Engineer: The target is a Paenibacillus protein of the alkyl hydroperoxide reductase/thiol-specific antioxidant/Mal allergen family, and the binder is a nanobody.

Target sequence: MSTDDRMDRRRVAYFWASWCNPCVNELPLLNEAYKLSDVEMLAINVGENKETAQKFVDRYELEFPIVLDSDLNIKQNYQVVGMPLTVLIDEDGTMVERHEGELTEMEDILNFMARIKRDEKKLLRFQIK

Starting nanobody: EVQLVESGGGLVQAGDSLRLSCTASGRISSTDSMAWFRQAPGKEREFVSVILSILNSTDYADSVRGRFSISADSAKNTVYLQMNSLKPEDTAVYYCAVGSRLYYRLRGVNEDDYHWGQGTQVTVSS

Co-folded model of the target and the binder:
Amino acid sequence: MSTDDRMDRRRVAYFWASWCNPCVNELPLLNEAYKLSDVEMLAINVGENKETAQKFVDRYELEFPIVLDSDLNIKQNYQVVGMPLTVLIDEDGTMVERHEGELTEMEDILNFMARIKRDEKKLLRFQIK
Amino acid sequence: EVQLVESGGGLVQAGDSLRLSCTASGRISSTDSMAWFRQAPGKEREFVSVILSILNSTDYADSVRGRFSISADSAKNTVYLQMNSLKPEDTAVYYCAVGSRLYYRLRGVNEDDYHWGQGTQVTVSS
Repeated sequence: MSTDDRMDRRRVAYFWASWCNPCVNELPLLNEAYKLSDVEMLAINVGENKETAQKFVDRYELEFPIVLDSDLNIKQNYQVVGMPLTVLIDEDGTMVERHEGELTEMEDILNFMARIKRDEKKLLRFQIK
Repeated sequence: EVQLVESGGGLVQAGDSLRLSCTASGRISSTDSMAWFRQAPGKEREFVSVILSILNSTDYADSVRGRFSISADSAKNTVYLQMNSLKPEDTAVYYCAVGSRLYYRLRGVNEDDYHWGQGTQVTVSS
């Protein structure tokens, strides 16, 4: 379903490294969730080179974009301390929600991604009051 | 398929300013980065500046930091390079690039990971 109606969707930024076993364990589940959902994604590899990240792209046939944060600037801007870290960002790049630690089940990943639509509706309802 | 059209190059004197533009035909994903590189005669192509708008991330080569400024207008699929206080050493062909599956390493980005424009000539006379 390749369309241009993705302009208003929030985005997922996922911080990971090859030495982070929970991060690596989550990659194939995250990839399947990405294929099932209508979100944009940046998988940010923290502090590693292209060859290291490419191994995992090839192994899991990752379809989401990979960004190399070799200089750690993105890590610093988002104040990443522990990994894995999953963040929801708006179109301006503002963090609107974060989840620290591994999401170990497909349902947990999908619920996190879907939570924004539900949380937006809840937030709108509360704000009207 | 994305096509990139650079404009704004020219012949100027040292100390002058120029503004380069690069417009992508087709849609640019919010997760793409856009960059400027340059190549002087007999030299390797070198990184100048990059912007990844959604992460509020810009960077510059040390040789241009403080003199050049990169910005983007996402509604127009356009990136700009404002070049101030130009020096003869800035003489080069300037190339725009865009990537959707880039390894984000500003100083070590592989040229094969970008789609490239045709370039625009900047010549700074002393």

What is the site like?

Analyst: It spans target strands, including Leu42 and Ile66 to Leu68, with nearby loops and helices. Initially, the binder's CDR1 reaches Arg11 and Glu40, CDR2 lies against Leu42 and Ile74, and CDR3 meets Ile66 and Val67. Numbering is sequential along each chain, without an antibody scheme. All structures and effects here are computed, plausible but unverified by measurement. Each variant is built on the baseline, the best design so far, and replaces it only by improving on it.

Engineer: True or false: L102S in CDR3 strengthens binding.

Analyst: False; predicted binding is essentially unchanged. Leu102 has no stable contact to lose, and serine only grazes target Ile66, though the pose shifts.

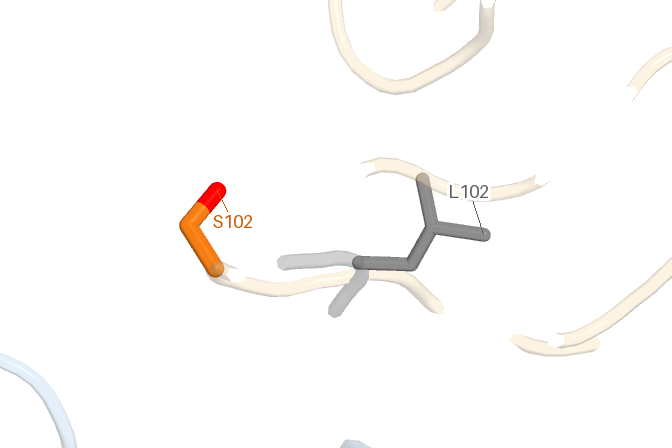
L102S, with no target residue near enough to draw; close-ups show old side chains gray, new ones orange and target residues blue. Only one of the repeated predictions is pictured each time, with dashes for its possible hydrogen bonds; the description keeps to bonds found in a majority of the models.

Engineer: Is the variant with Y103I and R105D, both in CDR3, going to bind worse?

Analyst: No, better, by prediction, and it becomes the baseline. Tyr103 rests on target Ile66; in a shifted pose, isoleucine also reaches Lys50, Ala53, Gln54 and Leu68. Arg105 only brushes target Leu68, whereas aspartate packs there and hydrogen-bonds to Ser70. This variant cannot divide the credit.

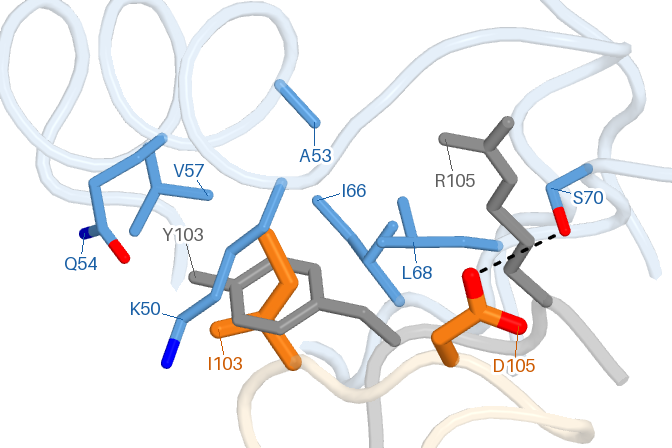
Y103I and R105D with target Lys50, Ala53, Gln54, Ile66, Leu68 and Ser70.

Engineer: With R101D in CDR3, would the binder hold on more firmly?

Analyst: No, less firmly in the model. Arg101 skims target Pro65, while aspartate forms salt bridges with Arg9 and Arg11. These come in a different pose, which apparently costs more than they repay.

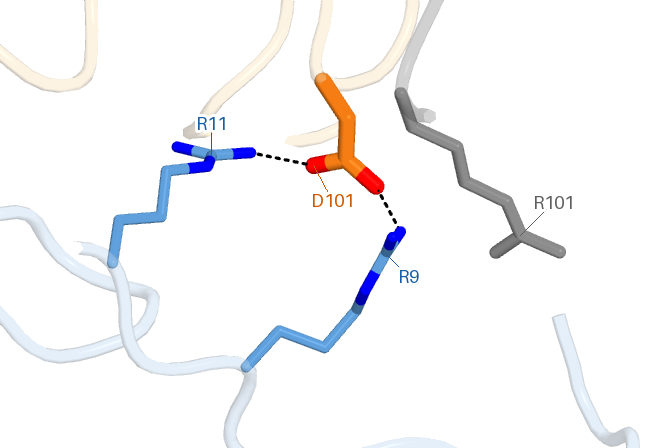
R101D with target Arg9 and Arg11.

Engineer: What happens to affinity when Y104D enters CDR3?

Analyst: Predicted affinity falls. Tyr104 covers target Val67, and its backbone hydrogen-bonds to Ile66 and Leu68, like an added strand. Aspartate keeps only packing against Leu68, and binder Leu102 loses its backbone bond too. A charge probably suits this nonpolar surface poorly.

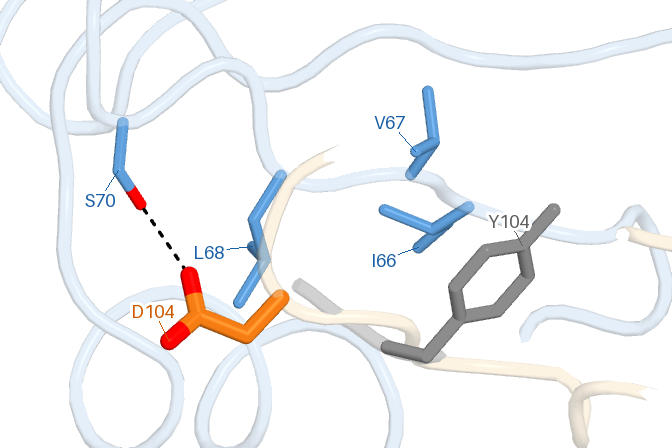
Y104D with target Ile66, Val67, Leu68 and Ser70.

Engineer: True or false: G99N in CDR3 strengthens binding.

Analyst: True, predicted binding improves, and Asn99 joins the baseline. Neither residue steadily touches the target, so the effect may be indirect, perhaps through loop shape. Some contacts elsewhere disappear, while binder Thr31, Leu52 and Leu55 gain packing on target Pro65, Val67 and Ile74, respectively.

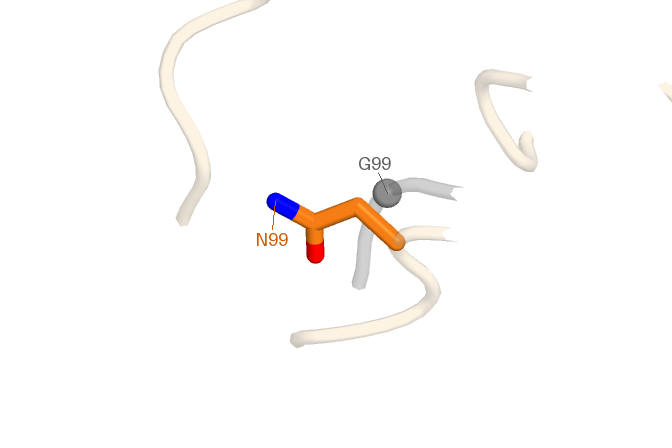
G99N, with no target residue near enough to draw.

Engineer: Does T31F in CDR1 make binding worse?

Analyst: Yes, much worse, the model predicts. Thr31 sits against target Leu42 and Pro65, but phenylalanine hardly reaches even Glu40. The ring may be too bulky to take threonine's place.

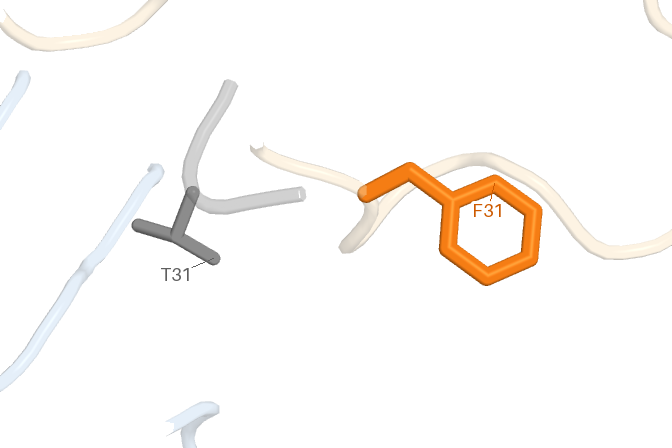
T31F, with no target residue near enough to draw.

Engineer: Would I103Y with R107K, in CDR3, give a firmer hold?

Analyst: No, a far weaker predicted hold. Ile103 contacts target Lys50, Ala53, Gln54, Val57 and Leu68; tyrosine manages only Lys50 and Ile66. Lys107 preserves arginine's salt bridge to target Asp71, so suspicion falls on the tyrosine, without proof.

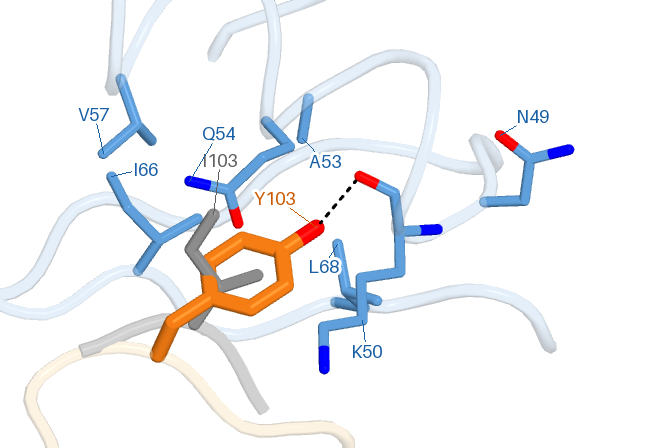
I103Y with target Lys50, Ala53, Gln54, Val57, Ile66 and Leu68.

Engineer: What does R107N do to affinity?

Analyst: Predicted affinity holds steady, and the baseline keeps arginine. Asparagine gives up the salt bridge to target Asp71 without a replacement, suggesting that this pair contributes little.

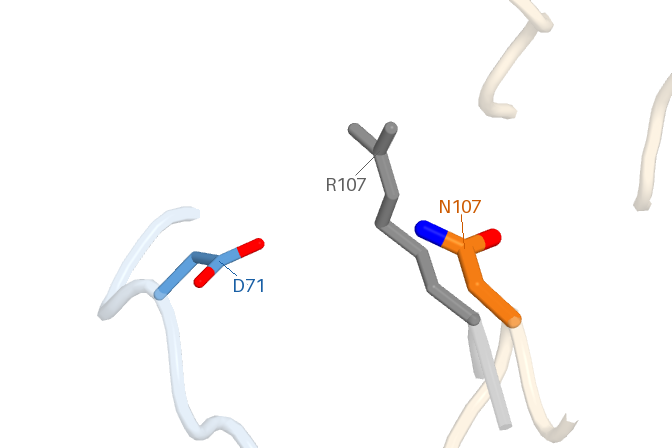
R107N with target Asp71.

Engineer: True or false: Y104A with D105L strengthens binding.

Analyst: False; predicted binding gets much weaker. Alanine loses Tyr104's backbone bonds and its packing on target Val67, merely brushing Leu68. Leu105 reaches Val67 but gives up aspartate's contacts with target Leu68 and Ser70. Either substitution could contribute.

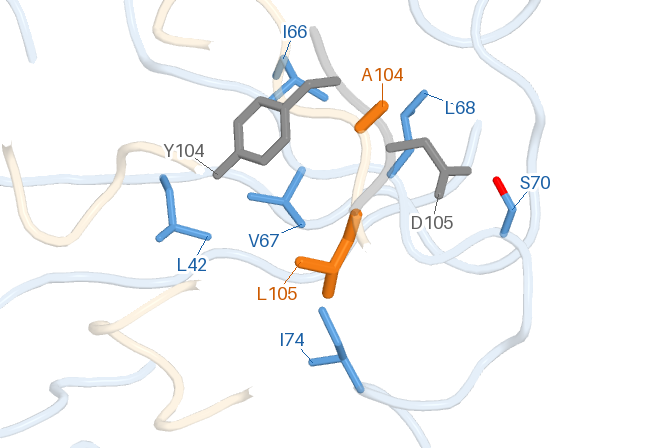
Y104A and D105L with target Ile66, Val67, Leu68 and Ser70.

Engineer: Is I103Y alone going to bind worse?

Analyst: Yes, far worse in the prediction, so it needs no help from R107K. Tyrosine gains a hydrogen bond to target Gln54 but leaves Ala53, Val57 and Leu68, and binder Asp105 loses its bond to target Ser70. Compact, branched isoleucine seems to fit between helix and strand better than a flat ring.

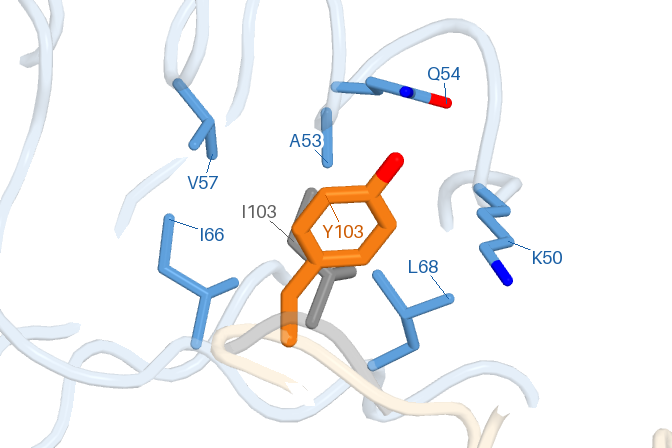
I103Y with target Lys50, Ala53, Gln54, Val57, Ile66 and Leu68.

Engineer: With S57I in CDR2, would the binder grip more firmly?

Analyst: Yes, more firmly as modelled, and it is carried forward. Serine scarcely touches target Ile74, while isoleucine packs against it, plausibly burying more nonpolar surface. Binder Leu102 also gains target Val57. Binder Asp105 loses its contacts with target Leu68 and Ser70, so those appear dispensable.

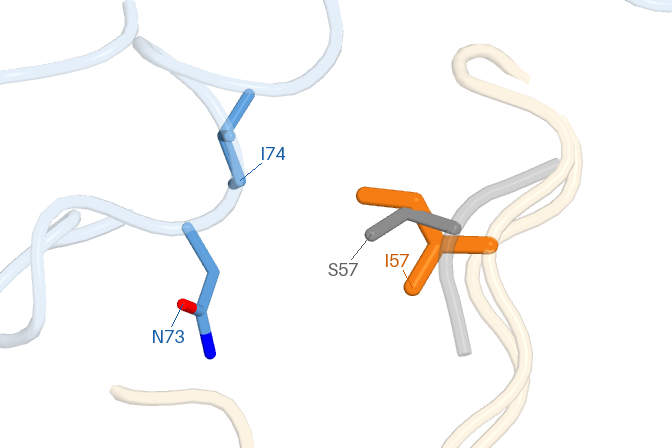
S57I with target Asn73 and Ile74.

Engineer: What happens to affinity with Y104V?

Analyst: Computed affinity drops. Valine keeps the backbone bonds but loses tyrosine's packing on target Leu42, Ile66 and Val67, suggesting that side-chain reach matters too. The salt bridge between binder Asp113 and target Lys50 also disappears.

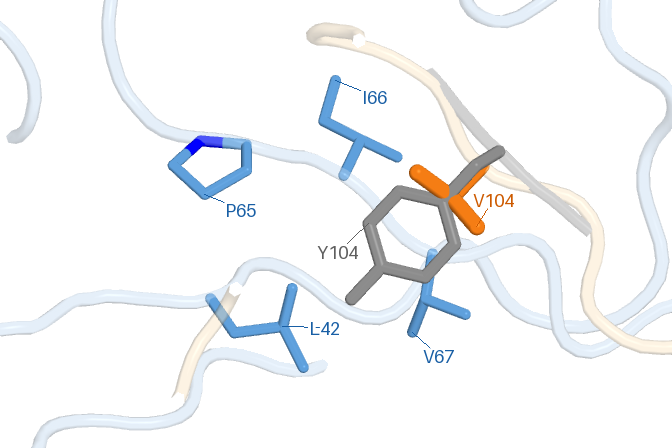
Y104V with target Leu42, Pro65, Ile66 and Val67.

Engineer: True or false: D113T in CDR3 strengthens binding.

Analyst: False; binding is predicted to weaken. Neutral threonine only grazes target Lys50, where aspartate forms a salt bridge. Unlike the pair at binder position 107, this one seems to matter.

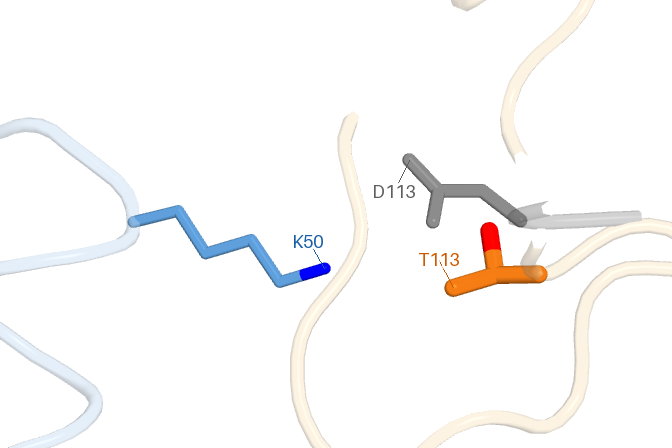
D113T with target Lys50.

Engineer: Does S30E in CDR1, together with I103N, bind worse?

Analyst: Yes, predicted binding is much worse. Glu30 trades serine's hydrogen bonds with target Glu40 for salt bridges to Arg9 and Arg11. Asn103 hydrogen-bonds to target Gln54 and the Lys50 backbone but loses isoleucine's broad packing. The polar gains apparently fail to compensate, though neither substitution is isolated.

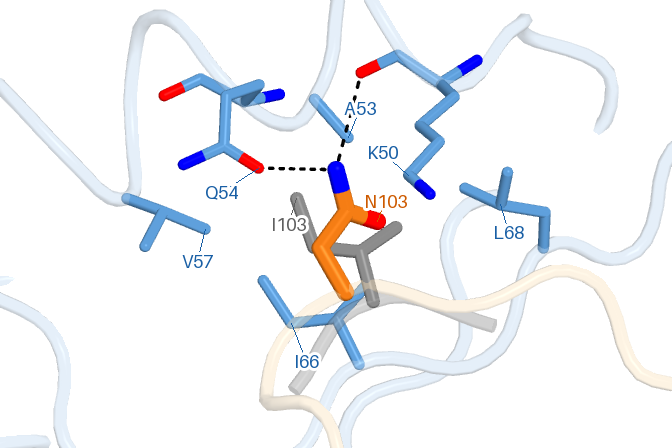
I103N with target Lys50, Ala53, Gln54, Val57, Ile66 and Leu68.

Engineer: Would Y104V combined with E111L in CDR3 tighten the hold?

Analyst: No, the modelled hold loosens. Val104 again keeps its backbone bonds without tyrosine's packing, and the salt bridge to target Lys50 goes. Neither residue at binder position 111 makes steady contact, and the outcome resembles Y104V alone.

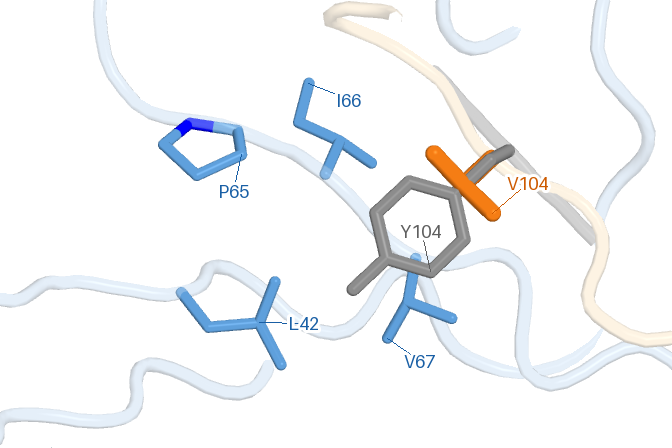
Y104V with target Leu42, Pro65, Ile66 and Val67.

Engineer: How does affinity respond to T31W with R101E?

Analyst: Predicted affinity falls sharply. Tryptophan leaves threonine's place against target Glu40, Met41 and Pro65 for Arg9, Arg11, Leu42 and Ile89, and binder Ser30 loses its backbone bond to target Glu40. Glu101 removes arginine's like-charge approach to target Lys50 but makes no stable contact. Bulk at 31 and an acid at 101 have each fared poorly already, so both are suspect.

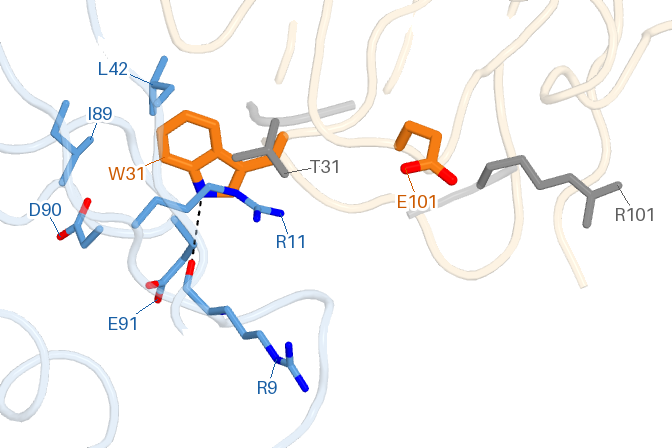
T31W and R101E with target Arg9, Arg11, Leu42 and Ile89.

Engineer: True or false: S53Y in CDR2 with R101F strengthens binding.

Analyst: False; the model expects weaker binding. Binder position 53 makes no steady contact either way. Phe101 removes the positive charge near target Lys50 but only skims Pro65. Binder Leu55 slips off target Leu42 and Ile74, and Tyr104 off Ile66, which may explain the decline without showing which substitution causes it.

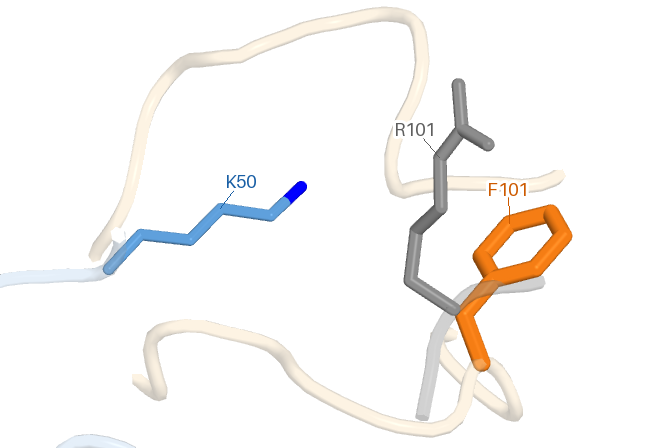
R101F with target Lys50.

Engineer: Is the variant with S29G in CDR1 and L102F going to bind worse?

Analyst: Yes, worse, by prediction. Phe102 keeps leucine's contacts with target Val57 and Glu63 to Ile66, adding Leu62. Glycine loses Ser29's hydrogen bond to target Glu40, and binder Ser30 loses its backbone bond there. A loosened CDR1 is a plausible cause, though the substitutions are not separated.

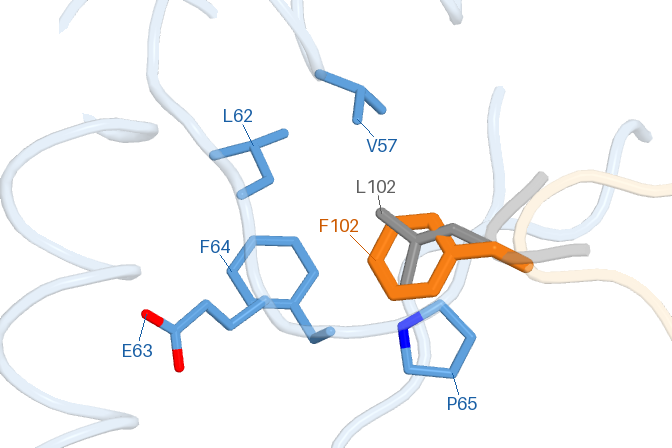
L102F with target Val57, Leu62, Glu63, Phe64 and Pro65.

Engineer: Which design comes out best overall?

Analyst: The one carrying S57I, G99N, Y103I and R105D. It is predicted to bind far better than the start, with a confidently modelled interface.

Final nanobody: EVQLVESGGGLVQAGDSLRLSCTASGRISSTDSMAWFRQAPGKEREFVSVILSILNITDYADSVRGRFSISADSAKNTVYLQMNSLKPEDTAVYYCAVNSRLIYDLRGVNEDDYHWGQGTQVTVSS

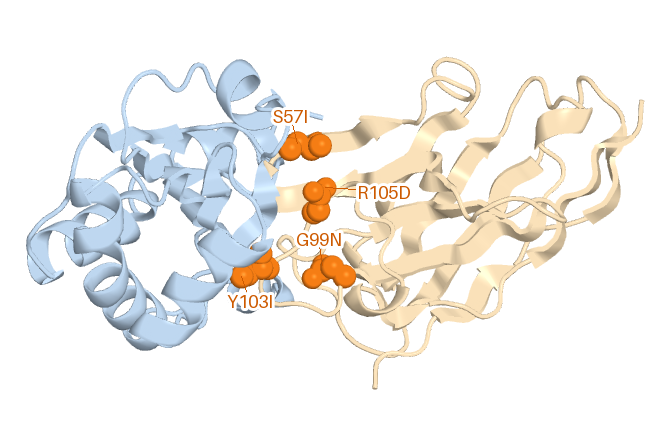
The final complex, with the target pale blue, the binder pale orange and side chains that differ from the start as orange spheres.

Engineer: What does this target want from a binder?

Analyst: The predictions favor a CDR3 whose backbone pairs with target Ile66 and Leu68 through binder positions 102 and 104. Alongside, they favor a branched nonpolar side chain at 103, reaching the helix around target Ala53 and Val57, and a large aromatic at 104, covering Leu42 and Val67. In CDR2, nonpolar Leu55 and Ile57 suit target Ile74. In CDR1, small polar residues at 29 to 31 suit target Glu40 and its surroundings. An acid at binder position 113 complements target Lys50, while Asn99 seems to help indirectly.

The predictions disfavor bulky rings at binder position 31, tyrosine at 103, smaller or acidic residues at 104, and replacing Arg101 with an acid, despite its proximity to target Lys50. New salt bridges or hydrogen bonds tend not to pay when they come with a different pose or lost nonpolar packing.